The target was a DUF5082 domain-containing protein from Bacillaceae, possibly just one domain of it. Its binding site ran along several helices and a connecting loop, mixing aliphatic and aromatic side chains with polar and charged ones.

Target sequence: MSADLLSHYYRLIAENKEKIKRLNEAKTKLSEYKEELAGHYNLFYQPELSDDTWSGQLAEGFETIRKSLQVSYNELKGTKFTNIFISITAKISELQIQIVYYQNCIEAILAAMREEENTKI

The starting design was a minibinder of 77 residues in three helices: GLTPKQQRIVNLAKELIRILKYLIRKTKSKRDKKNLKAQLSFYKLLLIFEIAEYLTTSDDDNDADAVEQGERDAAAV

Computed backbone of the complex, before any changes:
């Protein structure tokens, strides 16, 4: 019973630590790509490519898909891109608070187990 | 999991990434290669953005339930 409960909380902590790792990786990659794309945002609307590169069926297929994604691109240009960094930071903080809570639950269980053993003596 | 809209965005972005990788390999112009590589990075950004949005919203209900369960479990000892 108590060993199963301890194992449960250790698992929850490990899961949150993994989520925090993934969120930090996403934050880093978003920052890197944002810097790389500085000054190139117009490429979504009107690519500056030669006629040799931008012609035929491949260009038509690409443009069709690009138009389908244009709404998502516009969302990224606006406040939504700034908001995702805020959301990542807030989510990491929430997960860290949950880890502290789980650690407190573990400590309470361990304390109760020590008290019960002392009573038996 | 991803919403249907998020999954469609991911699938379309993956398609564009595949096309861009082909064009980058085929293209001889250094200026056009640089342009295509910038576009490639942007669609990779779109994928990462959708993943980040999923990670920040998908577990909210589960995280709340885990916190409540922890309080009950601690009280049960």

All structures and effects described here were computed, and none was measured. Each round mutated the best design so far, called the template.

## Round 1: Ile9→Thr and Leu46→Ala

With Ile9→Thr and Leu46→Ala, predicted affinity fell. Both original side chains had rested against target Leu69, and the variant could not be placed reliably. Lost hydrophobic surface was a plausible cause, though the two effects could not be separated.

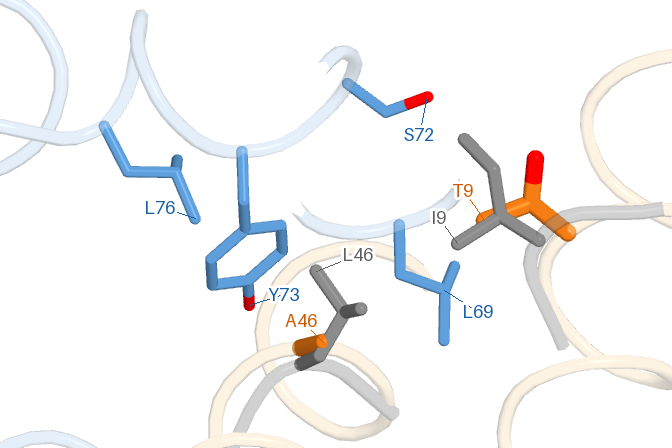
Ile9→Thr and Leu46→Ala, with old side chains gray, new ones orange, and target Leu69, Ser72, Tyr73 and Leu76 blue. Throughout, dashed lines are the polar contacts of just the one model drawn; the text goes by what most predictions agree on, which may be fewer bonds.

## Round 2: Glu53→Met

The binder with Glu53→Met was expected to bind far more avidly than the template. In helix 2, a salt bridge to target Lys80 gave way to packing against target Leu76, Lys80, Phe81 and Ile84, and the binder shifted position. A flexible, nonpolar side chain probably suited this largely hydrophobic patch better than a carboxylate, which is costly to bury. This variant became the template.

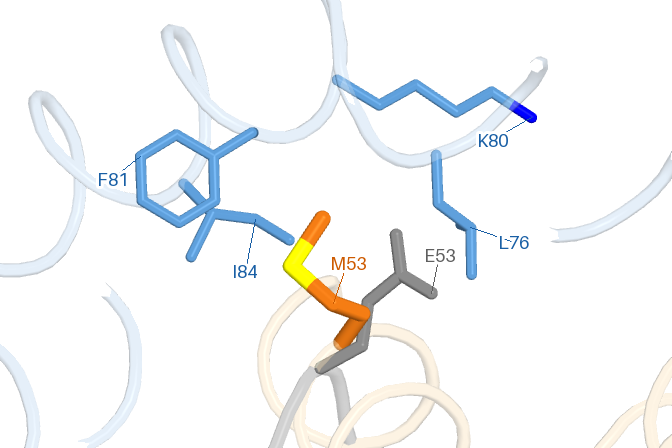
Glu53→Met beside target Leu76, Lys80, Phe81 and Ile84, with the old binder superimposed on the new pose.

## Round 3: Asp32→Leu and Glu50→Arg

Modelled binding after Asp32→Leu and Glu50→Arg was weaker. Binder residue 32 traded hydrogen bonds to target Ser50 and Thr53 for contact with target Trp54, while the arginine kept glutamate's partners, target Ser72 and Leu76. Either mutation could have been responsible, and neither was kept.

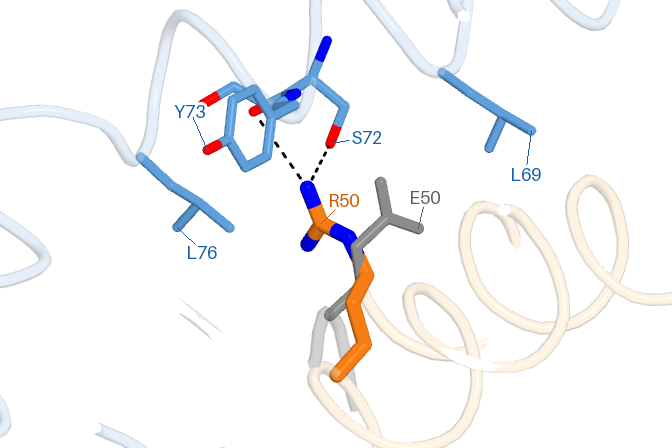
Glu50→Arg with target Leu69, Ser72, Tyr73 and Leu76.

## Round 4: Leu12→Ile

Versus the template, the Leu12→Ile variant was predicted to be much the weaker binder. Leucine had reached from helix 1 to target Ile65, whereas isoleucine found no consistent partner. Both are equally large, so branching closer to the backbone probably spoiled the fit.

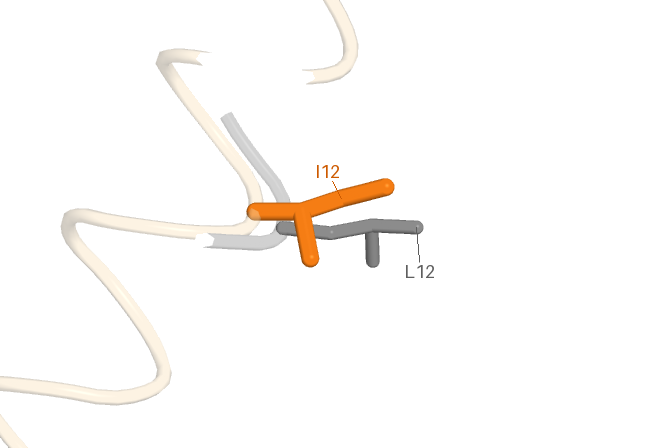
Leu12→Ile, with the old binder superimposed on the new pose.

## Round 5: Leu45→Glu and Phe49→Met

The computed binding outlook for Leu45→Glu with Phe49→Met was negative. Glutamate kept leucine's neighbours but brought a like charge close to target Glu36, and methionine lacked the ring's contacts with target Lys34 and Tyr73. Repulsion, poorer packing or both may have contributed.

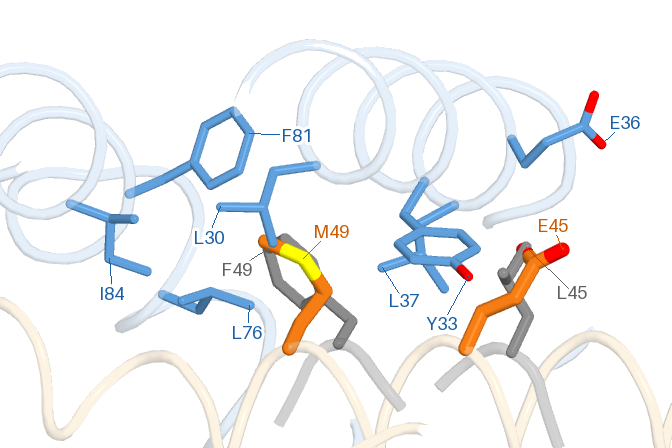
Leu45→Glu and Phe49→Met with target Leu30, Tyr33, Glu36, Leu37 and Phe81.

## Round 6: Asp63→Trp

With Asp63→Trp, predicted affinity stayed about level. This helix 3 position lost its salt bridge to target Lys91 but spread across target Leu23, Ser87, Ile88 and Lys91. The added packing may only have offset that loss, and the template was retained.

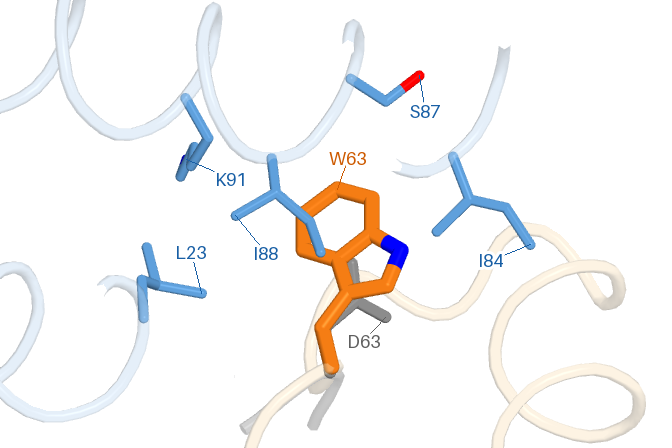
Asp63→Trp with target Leu23, Ser87, Ile88 and Lys91.

## Round 7: Leu23→Met

The binder with Leu23→Met was expected to bind about as avidly as the template. In helix 1, leucine had only grazed target Thr53 and Leu58, while methionine settled against target Trp54 and Leu58. Binder Asp32 meanwhile lost hydrogen bonds to the target loop. With no net gain, the mutation was dropped.

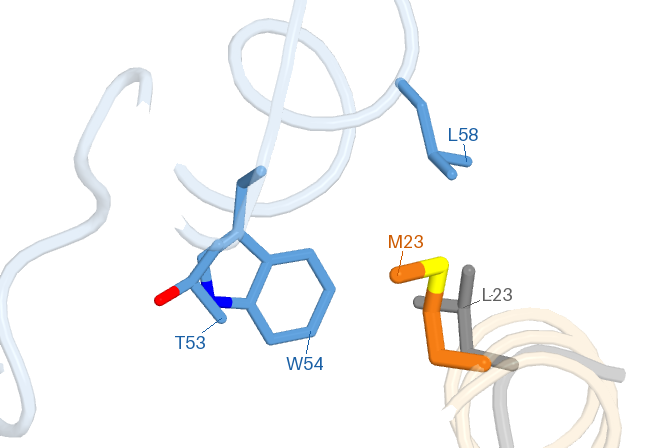
Leu23→Met with target Thr53, Trp54 and Leu58.

## Round 8: Phe42→Gly

Predicted binding after Phe42→Gly was weaker. The ring had extended from helix 2 over target Leu37, His40, Leu43 and Phe44, a surface glycine hardly reached. Lost packing was the likely cause, perhaps compounded by glycine's tendency to loosen helices.

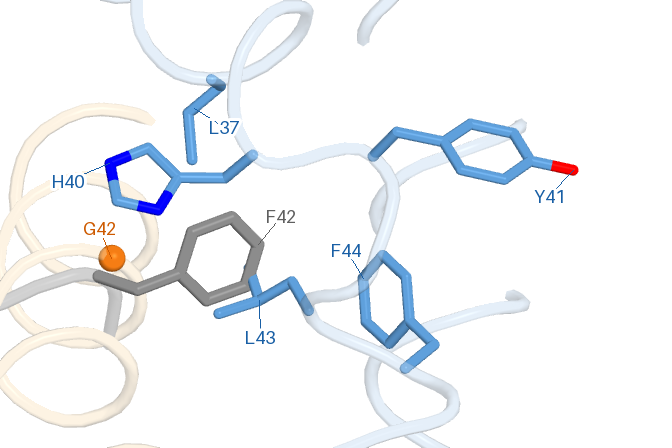
Phe42→Gly with target Leu37, His40, Leu43 and Phe44.

## Round 9: Phe42→Leu and Tyr54→Arg

Against the template, the variant with Phe42→Leu and Tyr54→Arg was computed to be a far weaker binder. Leucine kept the ring's partners except target Leu43. Arginine replaced neither tyrosine's hydrogen bond to target Ser72 nor its packing on target Leu76. Losing either aromatic ring could have mattered.

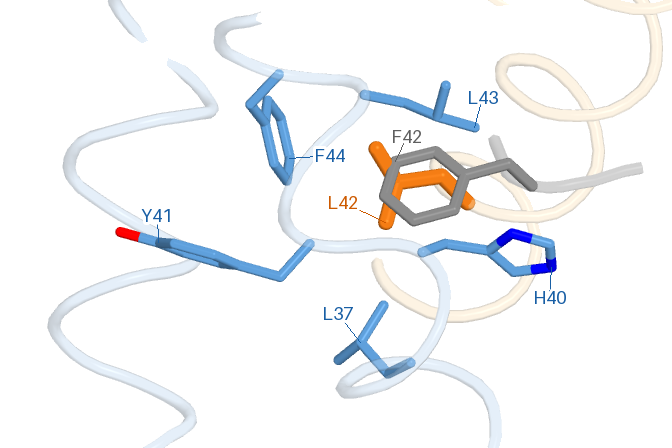
Phe42→Leu with target Leu37, His40, Leu43 and Phe44.

## Round 10: Ala13→Trp

For Ala13→Trp, the predicted binding outlook was strongly negative. Alanine in helix 1 had touched target Leu69, and tryptophan also reached target Phe44 and Tyr73, but binder Ile9 and Asp32 lost contacts. The bulky ring probably crowded a patch that helix 2 already covered.

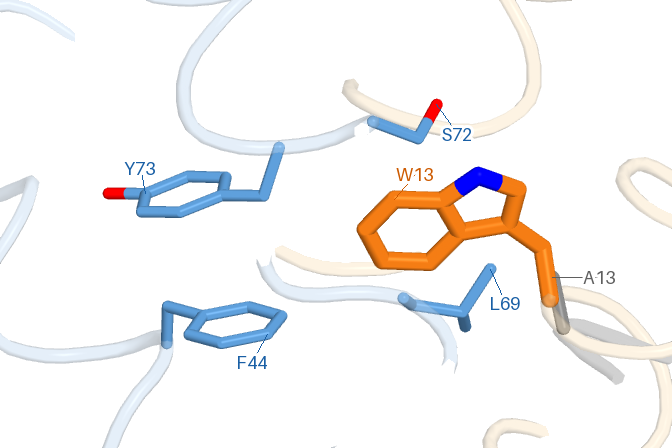
Ala13→Trp with target Phe44, Leu69, Ser72 and Tyr73.

## Round 11: Asp32→His

Given Asp32→His, affinity was expected to stay roughly put. Histidine leaned on target Ser50 without aspartate's hydrogen bonds to target Ser50 and Thr53. Those bonds apparently added little, as can happen when water competes for the same partners. The template kept its aspartate.

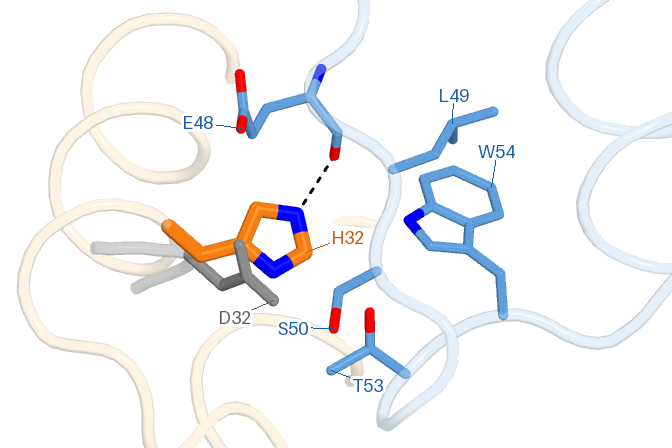
Asp32→His with target Glu48, Leu49, Ser50, Thr53 and Trp54.

## Round 12: Leu46→Ser

The binder with Leu46→Ser was predicted to bind far less avidly than the template. Leucine in mid-helix 2 had nestled among target Leu37, Phe44, Leu69 and Tyr73. With serine, no dependable complex emerged, suggesting that a small polar group could not fill this hydrophobic pocket.

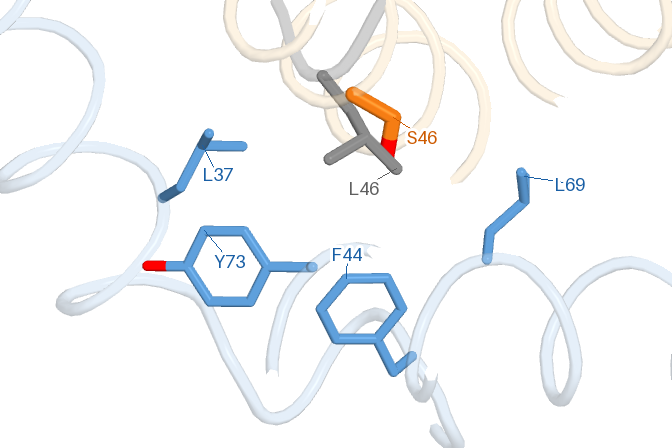
Leu46→Ser overlaid on the earlier pose, with target Leu37, Phe44, Leu69 and Tyr73.

## Round 13: Gln39→Ile

Computed binding after Gln39→Ile was much weaker. Glutamine in helix 2 had hydrogen-bonded to the backbone of target Gln46, and the variant's placement was uncertain. This stretch of target loop probably favoured a long polar side chain over a short, branched, nonpolar one.

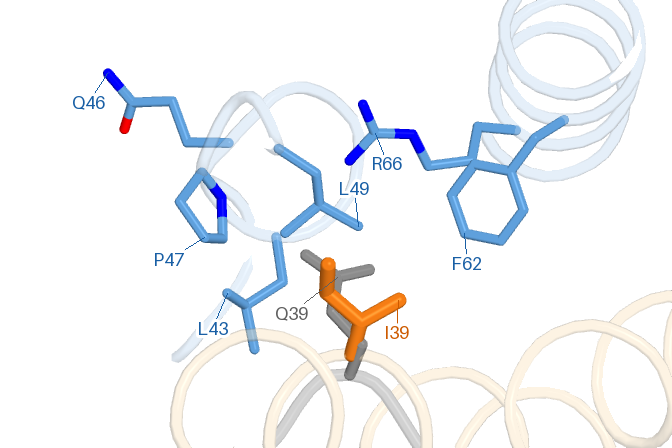
Gln39→Ile overlaid on the earlier pose, with target Leu43, Gln46, Pro47 and Arg66.

## Round 14: Tyr43→Leu and Phe49→Tyr

Compared with the template, Tyr43→Leu with Phe49→Tyr gave a far weaker predicted binder. Leucine kept contact with target Leu69 but lost target Phe44, Arg66 and a hydrogen bond to the target Leu43 backbone. The binder shifted, and residue 49 moved from around target Leu37 and Tyr73 to target Leu76, Lys80 and Ile84. Either mutation might have driven the displacement.

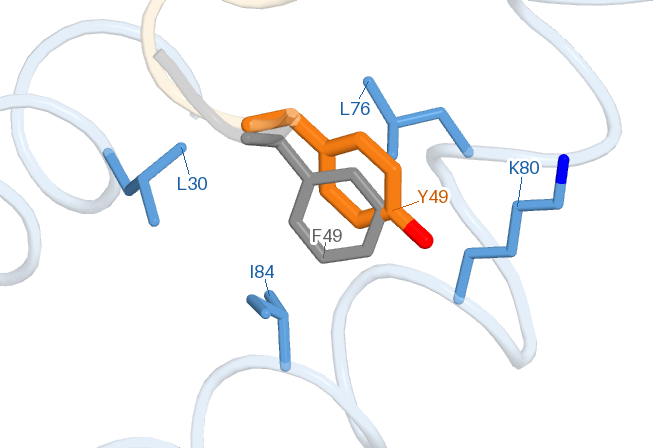
Phe49→Tyr with target Leu30, Leu76, Lys80 and Ile84, the old binder superimposed on the new pose.

## Round 15: Tyr43→Leu and Tyr54→Trp

The modelled binding outlook for Tyr43→Leu with Tyr54→Trp was sharply negative. Both tyrosines had combined packing with hydrogen bonds, to target Leu43 and Ser72 respectively, and the variant had no trustworthy placement. This second setback cast suspicion on Tyr43→Leu without isolating it.

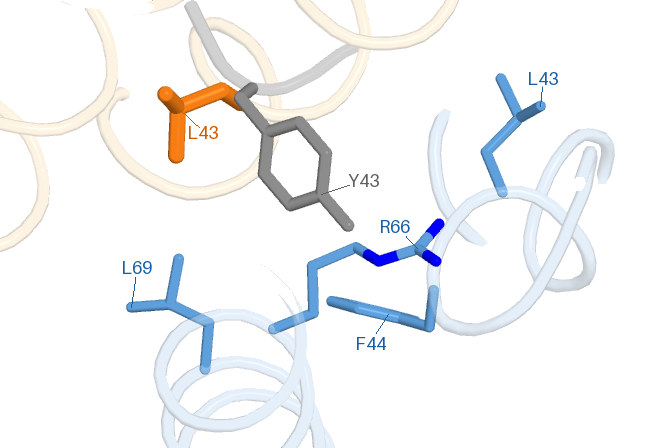
Tyr43→Leu overlaid on the earlier pose, with target Leu43, Phe44, Arg66 and Leu69.

## Round 16: Tyr43→Ala and Leu46→Phe

With Tyr43→Ala and Leu46→Phe, predicted affinity dropped steeply. Alanine made no lasting contact, while phenylalanine gained target Ser72 but lost target Leu37 and Phe44. Both positions thus let go of target Phe44, which may explain the decline.

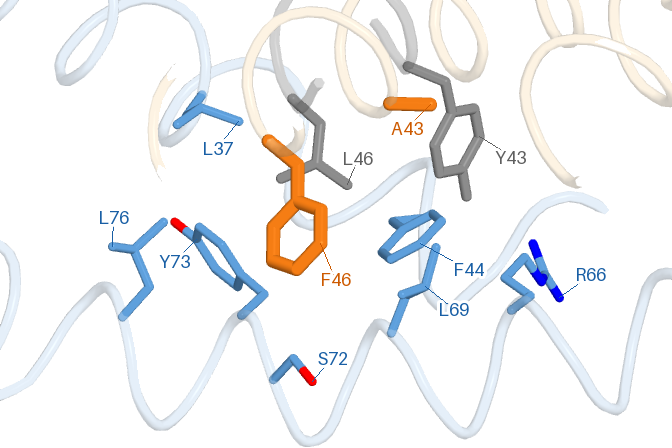
Tyr43→Ala and Leu46→Phe with target Leu37, Phe44, Arg66, Leu69, Ser72 and Tyr73.

## Round 17: Glu50→Leu and Asp63→Ala

The binder with Glu50→Leu and Asp63→Ala was expected to bind more avidly than the template. Leucine gave up a hydrogen bond to target Ser72 and only brushed target Leu69, Ser72 and Leu76. Alanine exchanged the salt bridge to target Lys91 for contact with target Ile88. The contacts did not readily explain the gain, though removing charge near hydrophobic surface may have helped. Both mutations entered the template.

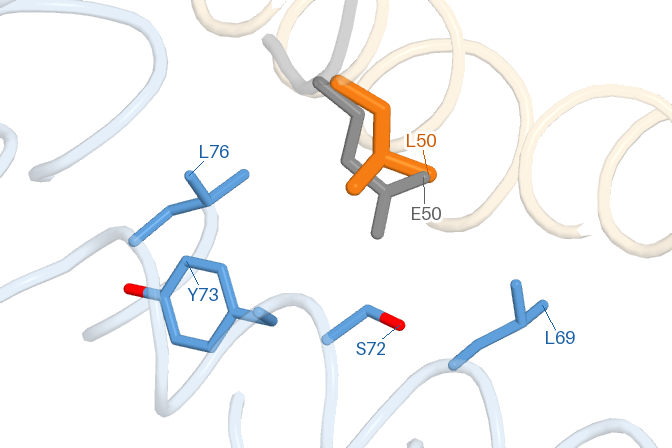
Glu50→Leu with target Leu69, Ser72, Tyr73 and Leu76.

## Round 18: Phe49→Asn

Predicted binding after Phe49→Asn was weaker. Phenylalanine had spanned target Lys34, Leu37, Tyr73 and Phe81, of which asparagine reached only Leu37. It was probably too short and polar for this pocket.

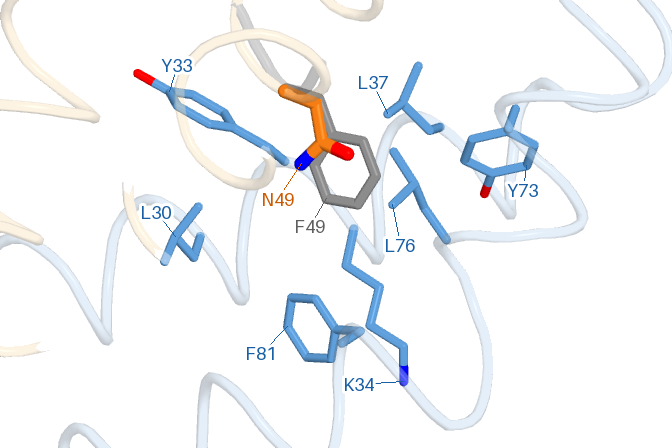
Phe49→Asn with target Lys34, Leu37, Tyr73 and Phe81.

## The final design

The best design came from round 17, carried Glu50→Leu, Glu53→Met and Asp63→Ala, and was predicted to bind far better than the start.

Final sequence: GLTPKQQRIVNLAKELIRILKYLIRKTKSKRDKKNLKAQLSFYKLLLIFLIAMYLTTSDDDNAADAVEQGERDAAAV

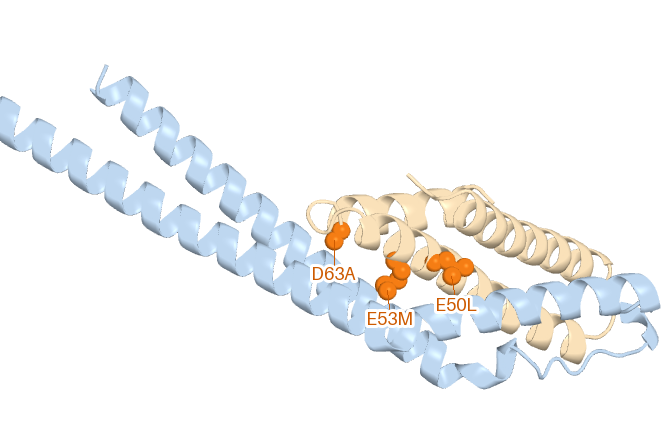
The final complex, with the target pale blue, the binder pale orange and side chains that differ from the start as orange spheres.

## What this target wants

The predictions favoured a hydrophobic face on binder helix 2: an aromatic Phe42 over target Leu37 and Phe44, aliphatic Leu46 beside target Leu69 and Tyr73, aromatic Phe49 reaching target Phe81, and flexible Met53 against target Leu76 and Ile84. They also favoured polar Gln39 and probably Tyr43, though the latter was never changed alone. On binder helix 1, shape mattered, with leucine preferred at 12 and small alanine at 13. Binder positions 23, 32 and 63 were more tolerant, and uncharged residues at 50 and 63 were favoured as a pair.

The predictions argued against shrinking the hydrophobic anchors or making them polar, against isoleucine at binder positions 12 or 39, and against great bulk at 13. Less certainly, they discouraged an acidic side chain beside target Glu36.